# Reading a minibinder's interface with VapC

The target is VapC, a bacterial ribonuclease. The site is a mostly helical surface combining aromatic and aliphatic side chains with acidic ones, and the binder has 67 residues.

Target sequence: MVLVDSSVWIDYFNGVPTAECDALDTLLGNELVLIGDLILTEVLQGFRTDAAYRQARTLLEPLTLCRLGGRKIALAAADHYRYLRRRGVTVRKTIDVIIASYCLLHDVELLHVDRDFDAIEQHLGLRVHRLV

Starting binder: MNRYSKYSDEELIWILKRLKKSISILLMKELEKRGLLSEEEKKKFSKNIFAKEIEKALKELEEIKKQ

Co-folded model of the target and the binder:
């Protein structure tokens, strides 16, 4: 099972021709996709028409939902952020540390296009889905 | 270019004819780019954008190509 970050979802819905979108297309076809609750919000809030919003919601609602919130993940994300900062890494978005902390705690691979996750992989051992 | 760009027009049409309910957003974009998707076909698939049937069709096409 692979958790997919918001930026990959957004590119996918826009039909952007990237390797990450091709990987998401394959993962969807094999029923291997997880979506986080905060990721669902971040993706859906970006649709400007009701028709596009409802279409995206219809696609995303059947996917297995990961709860990215809660005490355990919140504390882990705070610890991970402080750990990275001591090593000269500042992750720009709190949601990225939360997502990564979920993946680390649950031994879940992440599909992403964000350089901040590369630093988390390097320093904390975040498992990243490999493109073929 | 996406994962479907490597297929011929004939191969993409073969895949399209095997789909009953679902089509990927990426396959739809490639078919539209090539002029291979009618407005009726766009309407038929617009509500079912899972790639499940496509993975089956791609596996079958690859088996045929090995012969």

None of these binders has been made or assayed; all structures and binding effects are predictions.

At the start, binder R3, Y4 and S24 hydrogen-bond to target D25, binder I25 rests against target Y12 and F13, and binder K52 forms a salt bridge with target E31. Each trial mutates the template, meaning the best design so far.

## Trial 1: I25W, F50H and A57L

Problem: Would I25W, F50H and A57L together be a step backward?

Solution: No, a predicted step forward, and all three enter the template. In helix 2, W25 keeps isoleucine's contacts with target Y12 and F13, reaches Q55 and A56, and hydrogen-bonds to the F13 backbone. Binder H50 gives up phenylalanine's contact with target L59, while position 57 makes no lasting contact either way. The credit cannot yet be divided.

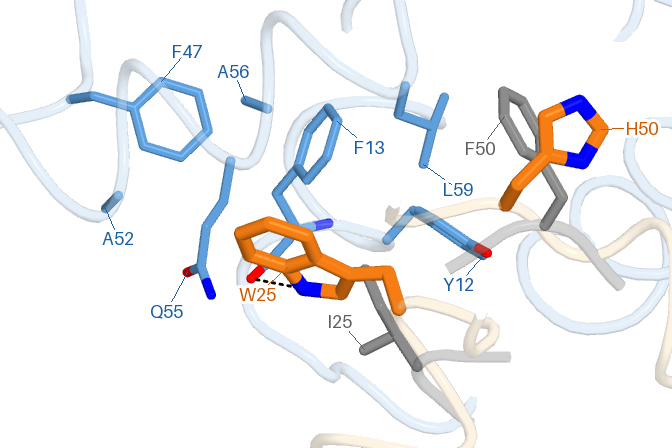
I25W and F50H near target Y12, F13, Q55 and L59, with old side chains gray, new ones orange and target residues blue. Only one of the repeated predictions is pictured each time, with dashes for its possible hydrogen bonds; the text counts only contacts that most of the models share.

## Trial 2: A51Q

Problem: Characterise the effect of A51Q on binding.

Solution: Very unfavourable: predicted binding suffers badly. Binder A51, in helix 4, sits against target L28. The variant has no reliable pose, perhaps because glutamine needs more room.

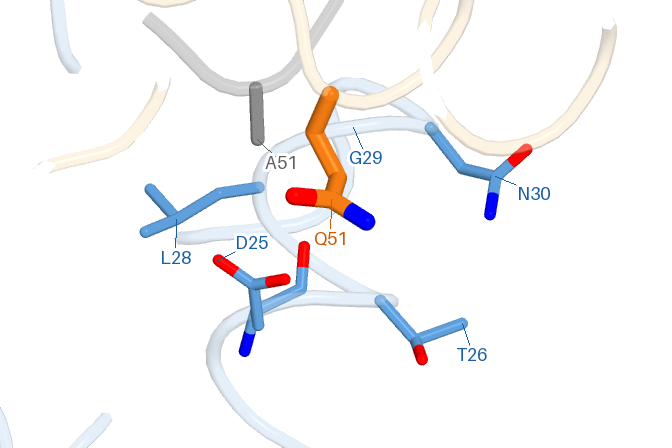
A51Q laid onto the template's pose, near target L28 and G29.

## Trial 3: Y4A, S24Q and E55D

Problem: Do Y4A, S24Q and E55D bring about stronger binding than the template's?

Solution: No, modelled binding weakens sharply, and the placement becomes uncertain. Binder Y4 and S24 both hydrogen-bond to target D25, while binder E55 touches target G29. Alanine cannot supply tyrosine's bond, but any of the three could be responsible.

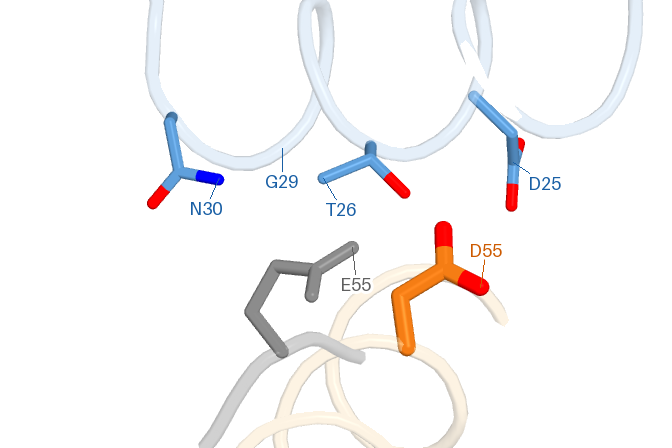
E55D laid onto the template's pose, near target D25 and G29.

## Trial 4: R3K, Y4W and I49L

Problem: How do R3K, Y4W and I49L affect the thermodynamic favourability of binding?

Solution: It is predicted to fall steeply, with no dependable pose. Binder R3 and Y4 grip target D25, and binder I49 leans on target Q55. Lysine keeps the charge but lacks arginine's branched hydrogen-bonding group, and tryptophan lacks tyrosine's hydroxyl. Either might matter.

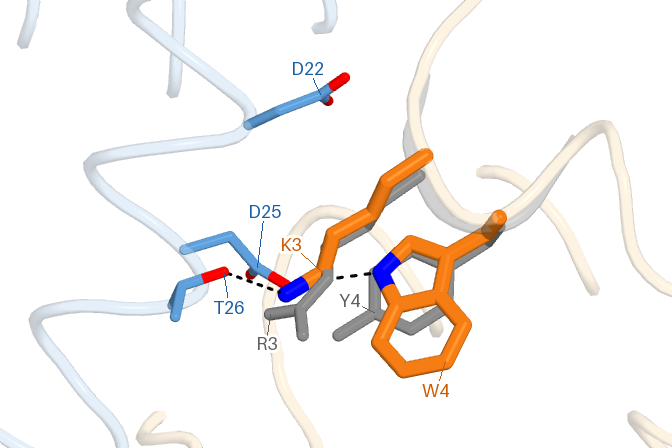
R3K and Y4W beside target D22, D25 and T26.

## Trial 5: N48Y

Problem: Is the N48Y variant going to bind worse?

Solution: Yes, worse, by prediction. Binder loop residue N48 only grazes target T58, whereas tyrosine hydrogen-bonds to Q55 and lies against T58 and L59. Meanwhile, binder A51 loses target L28, so the local gain may disturb the fit nearby.

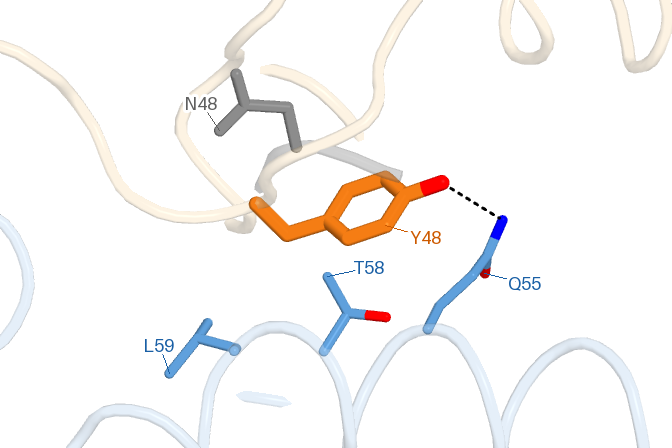
N48Y near target Q55, T58 and L59, with the old binder laid onto the new pose.

## Trial 6: R3Y

Problem: Would R3Y be a step backward?

Solution: Yes, predicted binding worsens greatly, leaving no trustworthy pose. The binder's loop arginine forms a salt bridge with target D25 and a hydrogen bond to T26, and its backbone bonds to D22. Neutral tyrosine probably suits this acidic patch poorly.

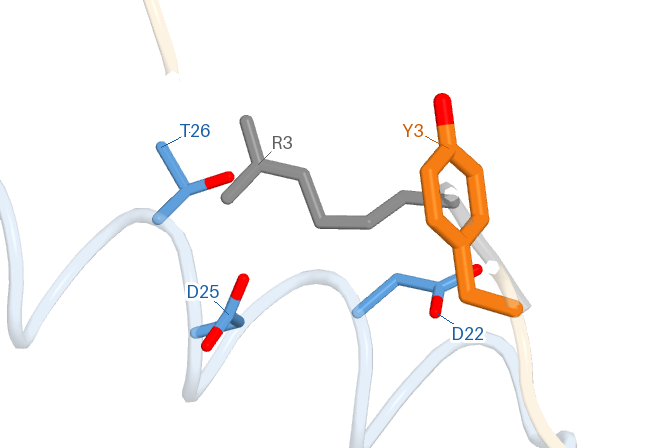
R3Y beside target D22, D25 and T26.

## Trial 7: W25I

Problem: Characterise the effect of the reversion W25I.

Solution: Unfavourable: computed binding suffers. Isoleucine still touches target Y12 and F13 but loses Q55, A56 and the backbone hydrogen bond. This supports a real contribution from tryptophan in trial 1.

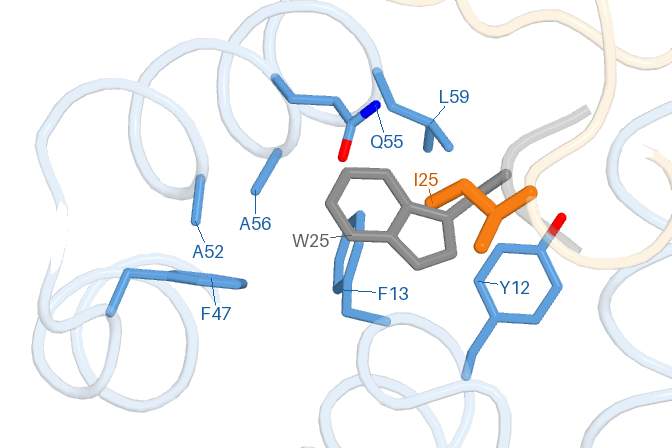
W25I among target Y12, F13, Q55 and A56.

## Trial 8: I49P

Problem: Does I49P bring about stronger binding?

Solution: No, predicted binding weakens, and the pose is unresolved. Binder I49 rests on target Q55. Proline offers less reach and restricts the backbone, which may distort this loop.

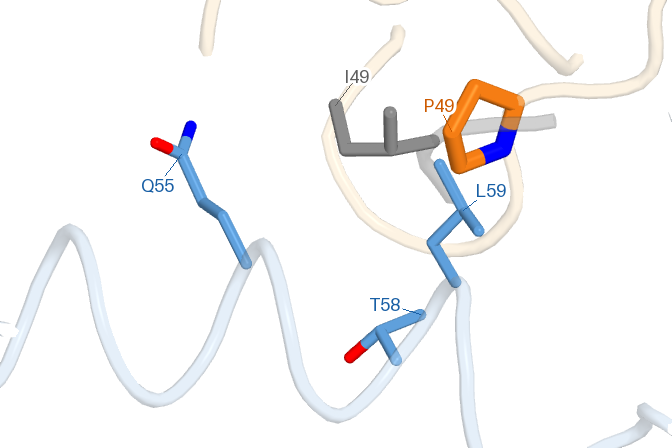
I49P near target Q55, T58 and L59.

## Trial 9: S24R, M28Q and N48Q

Problem: How do S24R, M28Q and N48Q affect the favourability of binding?

Solution: It drops far in the model, and no convincing pose emerges. Binder M28 and N48 merely brush target Q55 and T58, but binder S24 hydrogen-bonds to target D25. Arginine may be too bulky there despite its complementary charge, though its effect is not isolated.

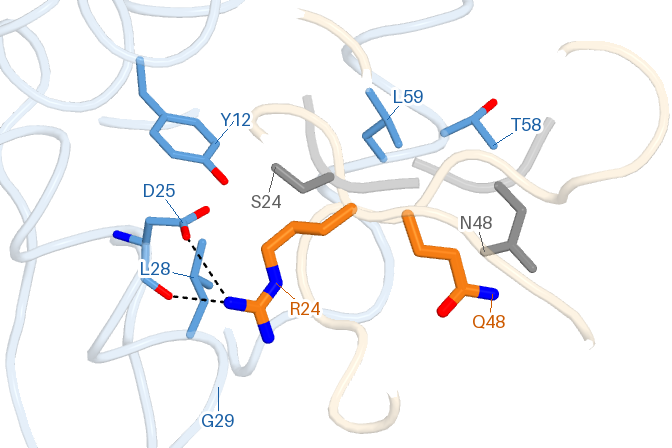
S24R and N48Q with target Y12, D25, T58 and L59.

## Trial 10: N2E, L26V and A51E

Problem: Is the variant with N2E, L26V and A51E going to bind worse?

Solution: Yes, it is expected to be far worse, and its placement is doubtful. N2E adds negative charge near target D22, L26V shortens a side chain touching target Y12 and D25, and A51E adds bulk beside target L28. Each is a plausible liability.

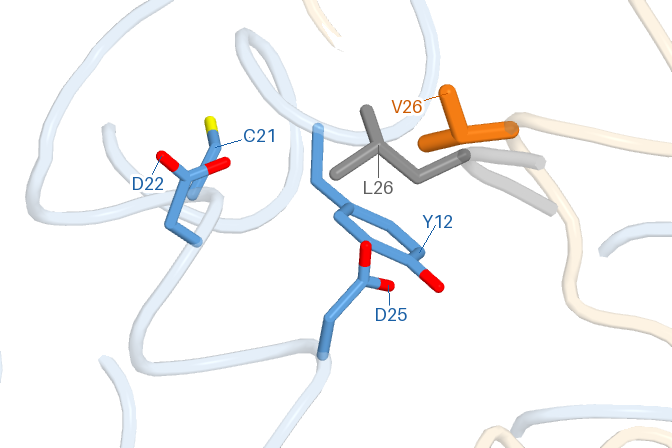
L26V near target Y12, C21, D22 and D25.

## Trial 11: A51E

Problem: Would A51E alone be a step backward?

Solution: Yes, predicted binding worsens, again without a settled pose. Like glutamine, glutamate may crowd target L28. The loss is smaller than in trial 10, suggesting that N2E, L26V or both add harm there.

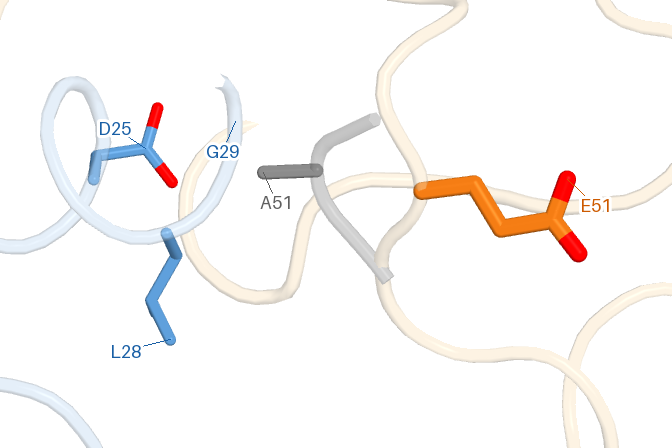
A51E laid onto the template's pose, near target D25, L28 and G29.

## Trial 12: A51G

Problem: Characterise the effect of A51G.

Solution: Favourable: modelled binding improves, and G51 joins the template. Glycine gives up target L28 and just skims G29, while binder W25 gains target L59. Together with the glutamine and glutamate results, this suggests that minimal bulk here lets the binder settle better.

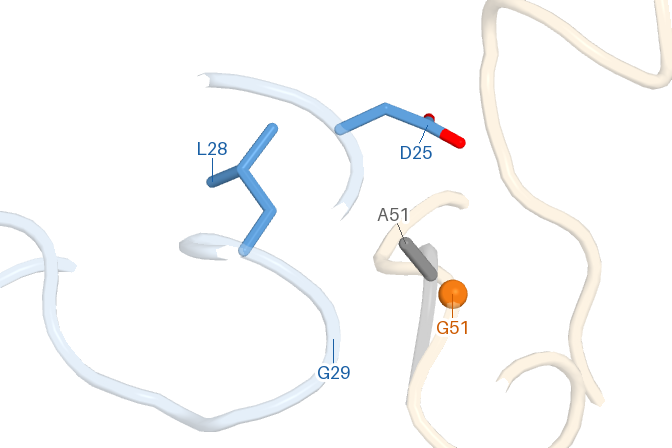
A51G beside target D25, L28 and G29.

## Trial 13: L26F

Problem: Does L26F bring about stronger binding?

Solution: No, predicted binding is much weaker, with no credible pose. Binder L26, in helix 2, fits against target Y12 and D25. A rigid ring may be too large for that space.

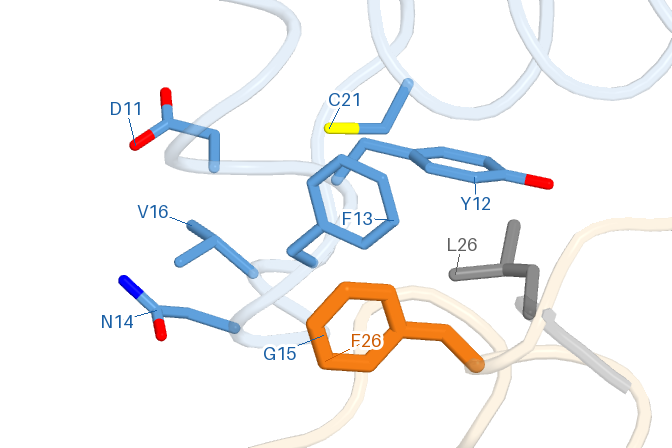
L26F laid onto the template's pose, near target Y12, G15 and C21.

## Trial 14: N2S, W25F and I49A

Problem: How do N2S, W25F and I49A affect the favourability of binding?

Solution: It is computed to go down. Binder position 2 loosens against target P17, and A49 no longer reaches target Q55. F25 keeps target Y12, F13 and Q55 but loses L59 and the backbone bond. Binder H50 gains target D25 and L28, while binder K52 loses its salt bridge. No single cause can be assigned.

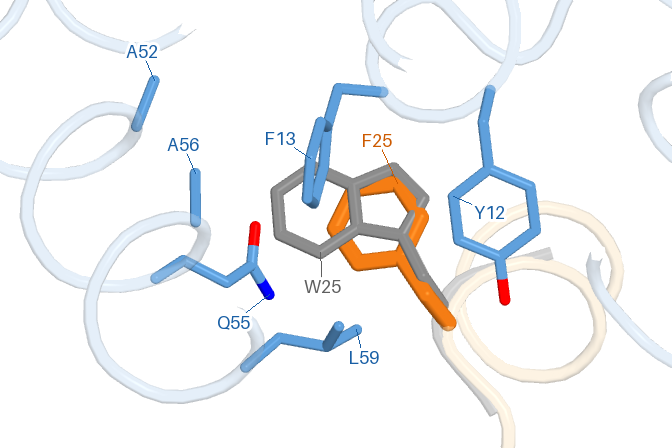
W25F among target Y12, F13, Q55 and L59.

## Trial 15: I54T

Problem: Is the I54T variant going to bind worse?

Solution: No, better, by prediction, so T54 is kept. Neither side chain at this helix 4 position makes steady contact with the target. Elsewhere, binder S46 and I49 gain packing on target Q55 and L59 respectively, while binder W25 loses L59. The effect seems indirect, and the contacts do not establish why.

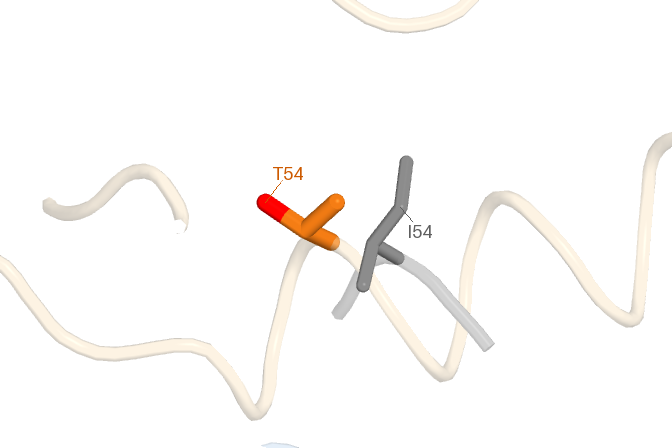
I54T, with no target residue close enough to be drawn.

## Trial 16: W25F

Problem: Would W25F alone be a step backward?

Solution: No, more like standing still in predicted binding, and the template keeps W25. Phenylalanine covers target Y12, F13, Q55 and L59 without tryptophan's hydrogen bond. Since isoleucine does worse, aromatic reach appears to matter more than that bond. Suspicion in trial 14 shifts toward N2S or I49A.

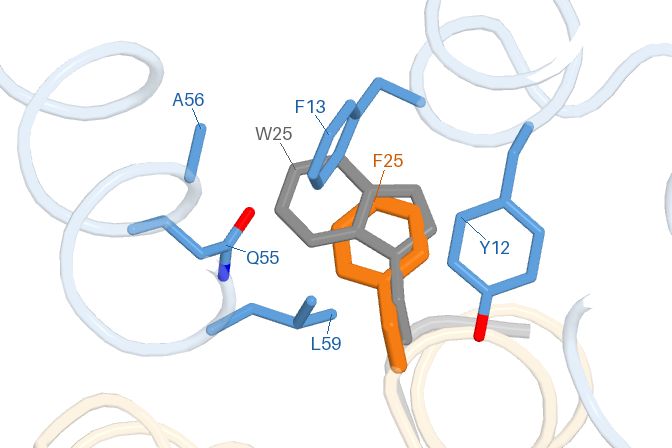
W25F against target Y12, F13, Q55 and L59.

## Trial 17: K47L

Problem: Characterise the effect of K47L.

Solution: Favourable: predicted binding improves, and L47 enters the template. The binder's loop lysine hardly reaches target T58, whereas leucine packs against target R54, and binder S46 gains a backbone hydrogen bond to target Q55. Removing a positive charge near an arginine plausibly helps too.

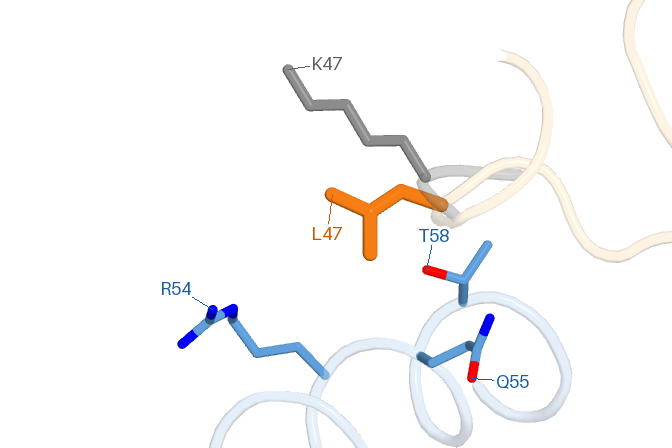
K47L near target R54, Q55 and T58.

## Trial 18: E55S

Problem: Does E55S bring about stronger binding?

Solution: No, modelled binding weakens greatly. Binder E55, in helix 4, rests on target G29, which serine scarcely reaches. Binder S46, L47 and K59 also lose their contacts with target Q55, R54 and N30, respectively. Glutamate's length may help seat this whole side of the binder.

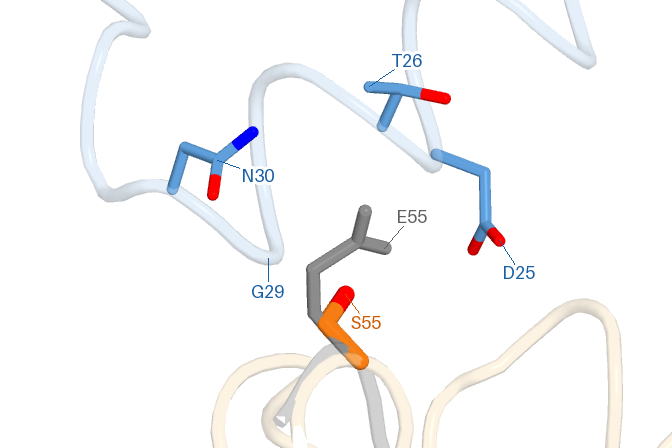
E55S near target D25, T26, G29 and N30.

## What this target wants

The best design comes from trial 17 and carries I25W, K47L, F50H, A51G, I54T and A57L. It has a confidently modelled interface and is predicted to bind far better than the starting binder.

Final binder: MNRYSKYSDEELIWILKRLKKSISWLLMKELEKRGLLSEEEKKKFSLNIHGKETEKLLKELEEIKKQ

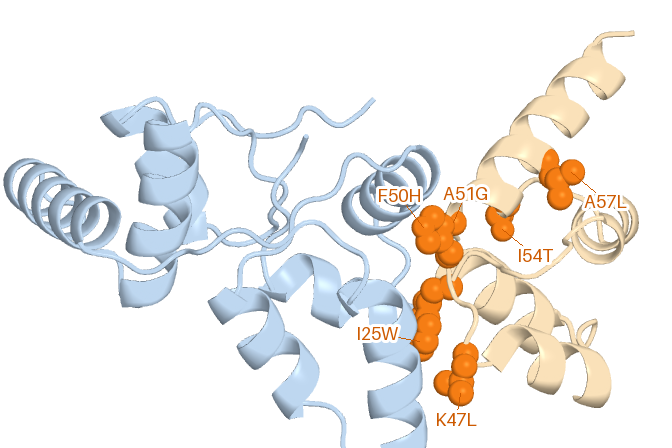
The final complex, with the target pale blue, the binder pale orange and the side chains that differ from the start as orange spheres.

The predictions favor arginine at binder position 3 for the acidic patch around target D25, supported by the hydroxyls of binder Y4 and S24, though those two are only changed in combination. They favor a large aromatic at binder position 25, spanning target Y12, F13 and Q55, with leucine beside it at 26.

Further along the binder, they favor leucine at 47 against target R54, isoleucine at 49 against target Q55 and L59, glycine at 51, threonine at 54 and glutamate at 55. Binder K52 keeps its salt bridge to target E31 but is never varied.

The changes to avoid are tyrosine at binder position 3 or 48, phenylalanine at 26, proline at 49, long side chains at 51 and serine at 55. Extra contacts at one residue do not guarantee better predicted binding, so judge each mutation by the whole interface.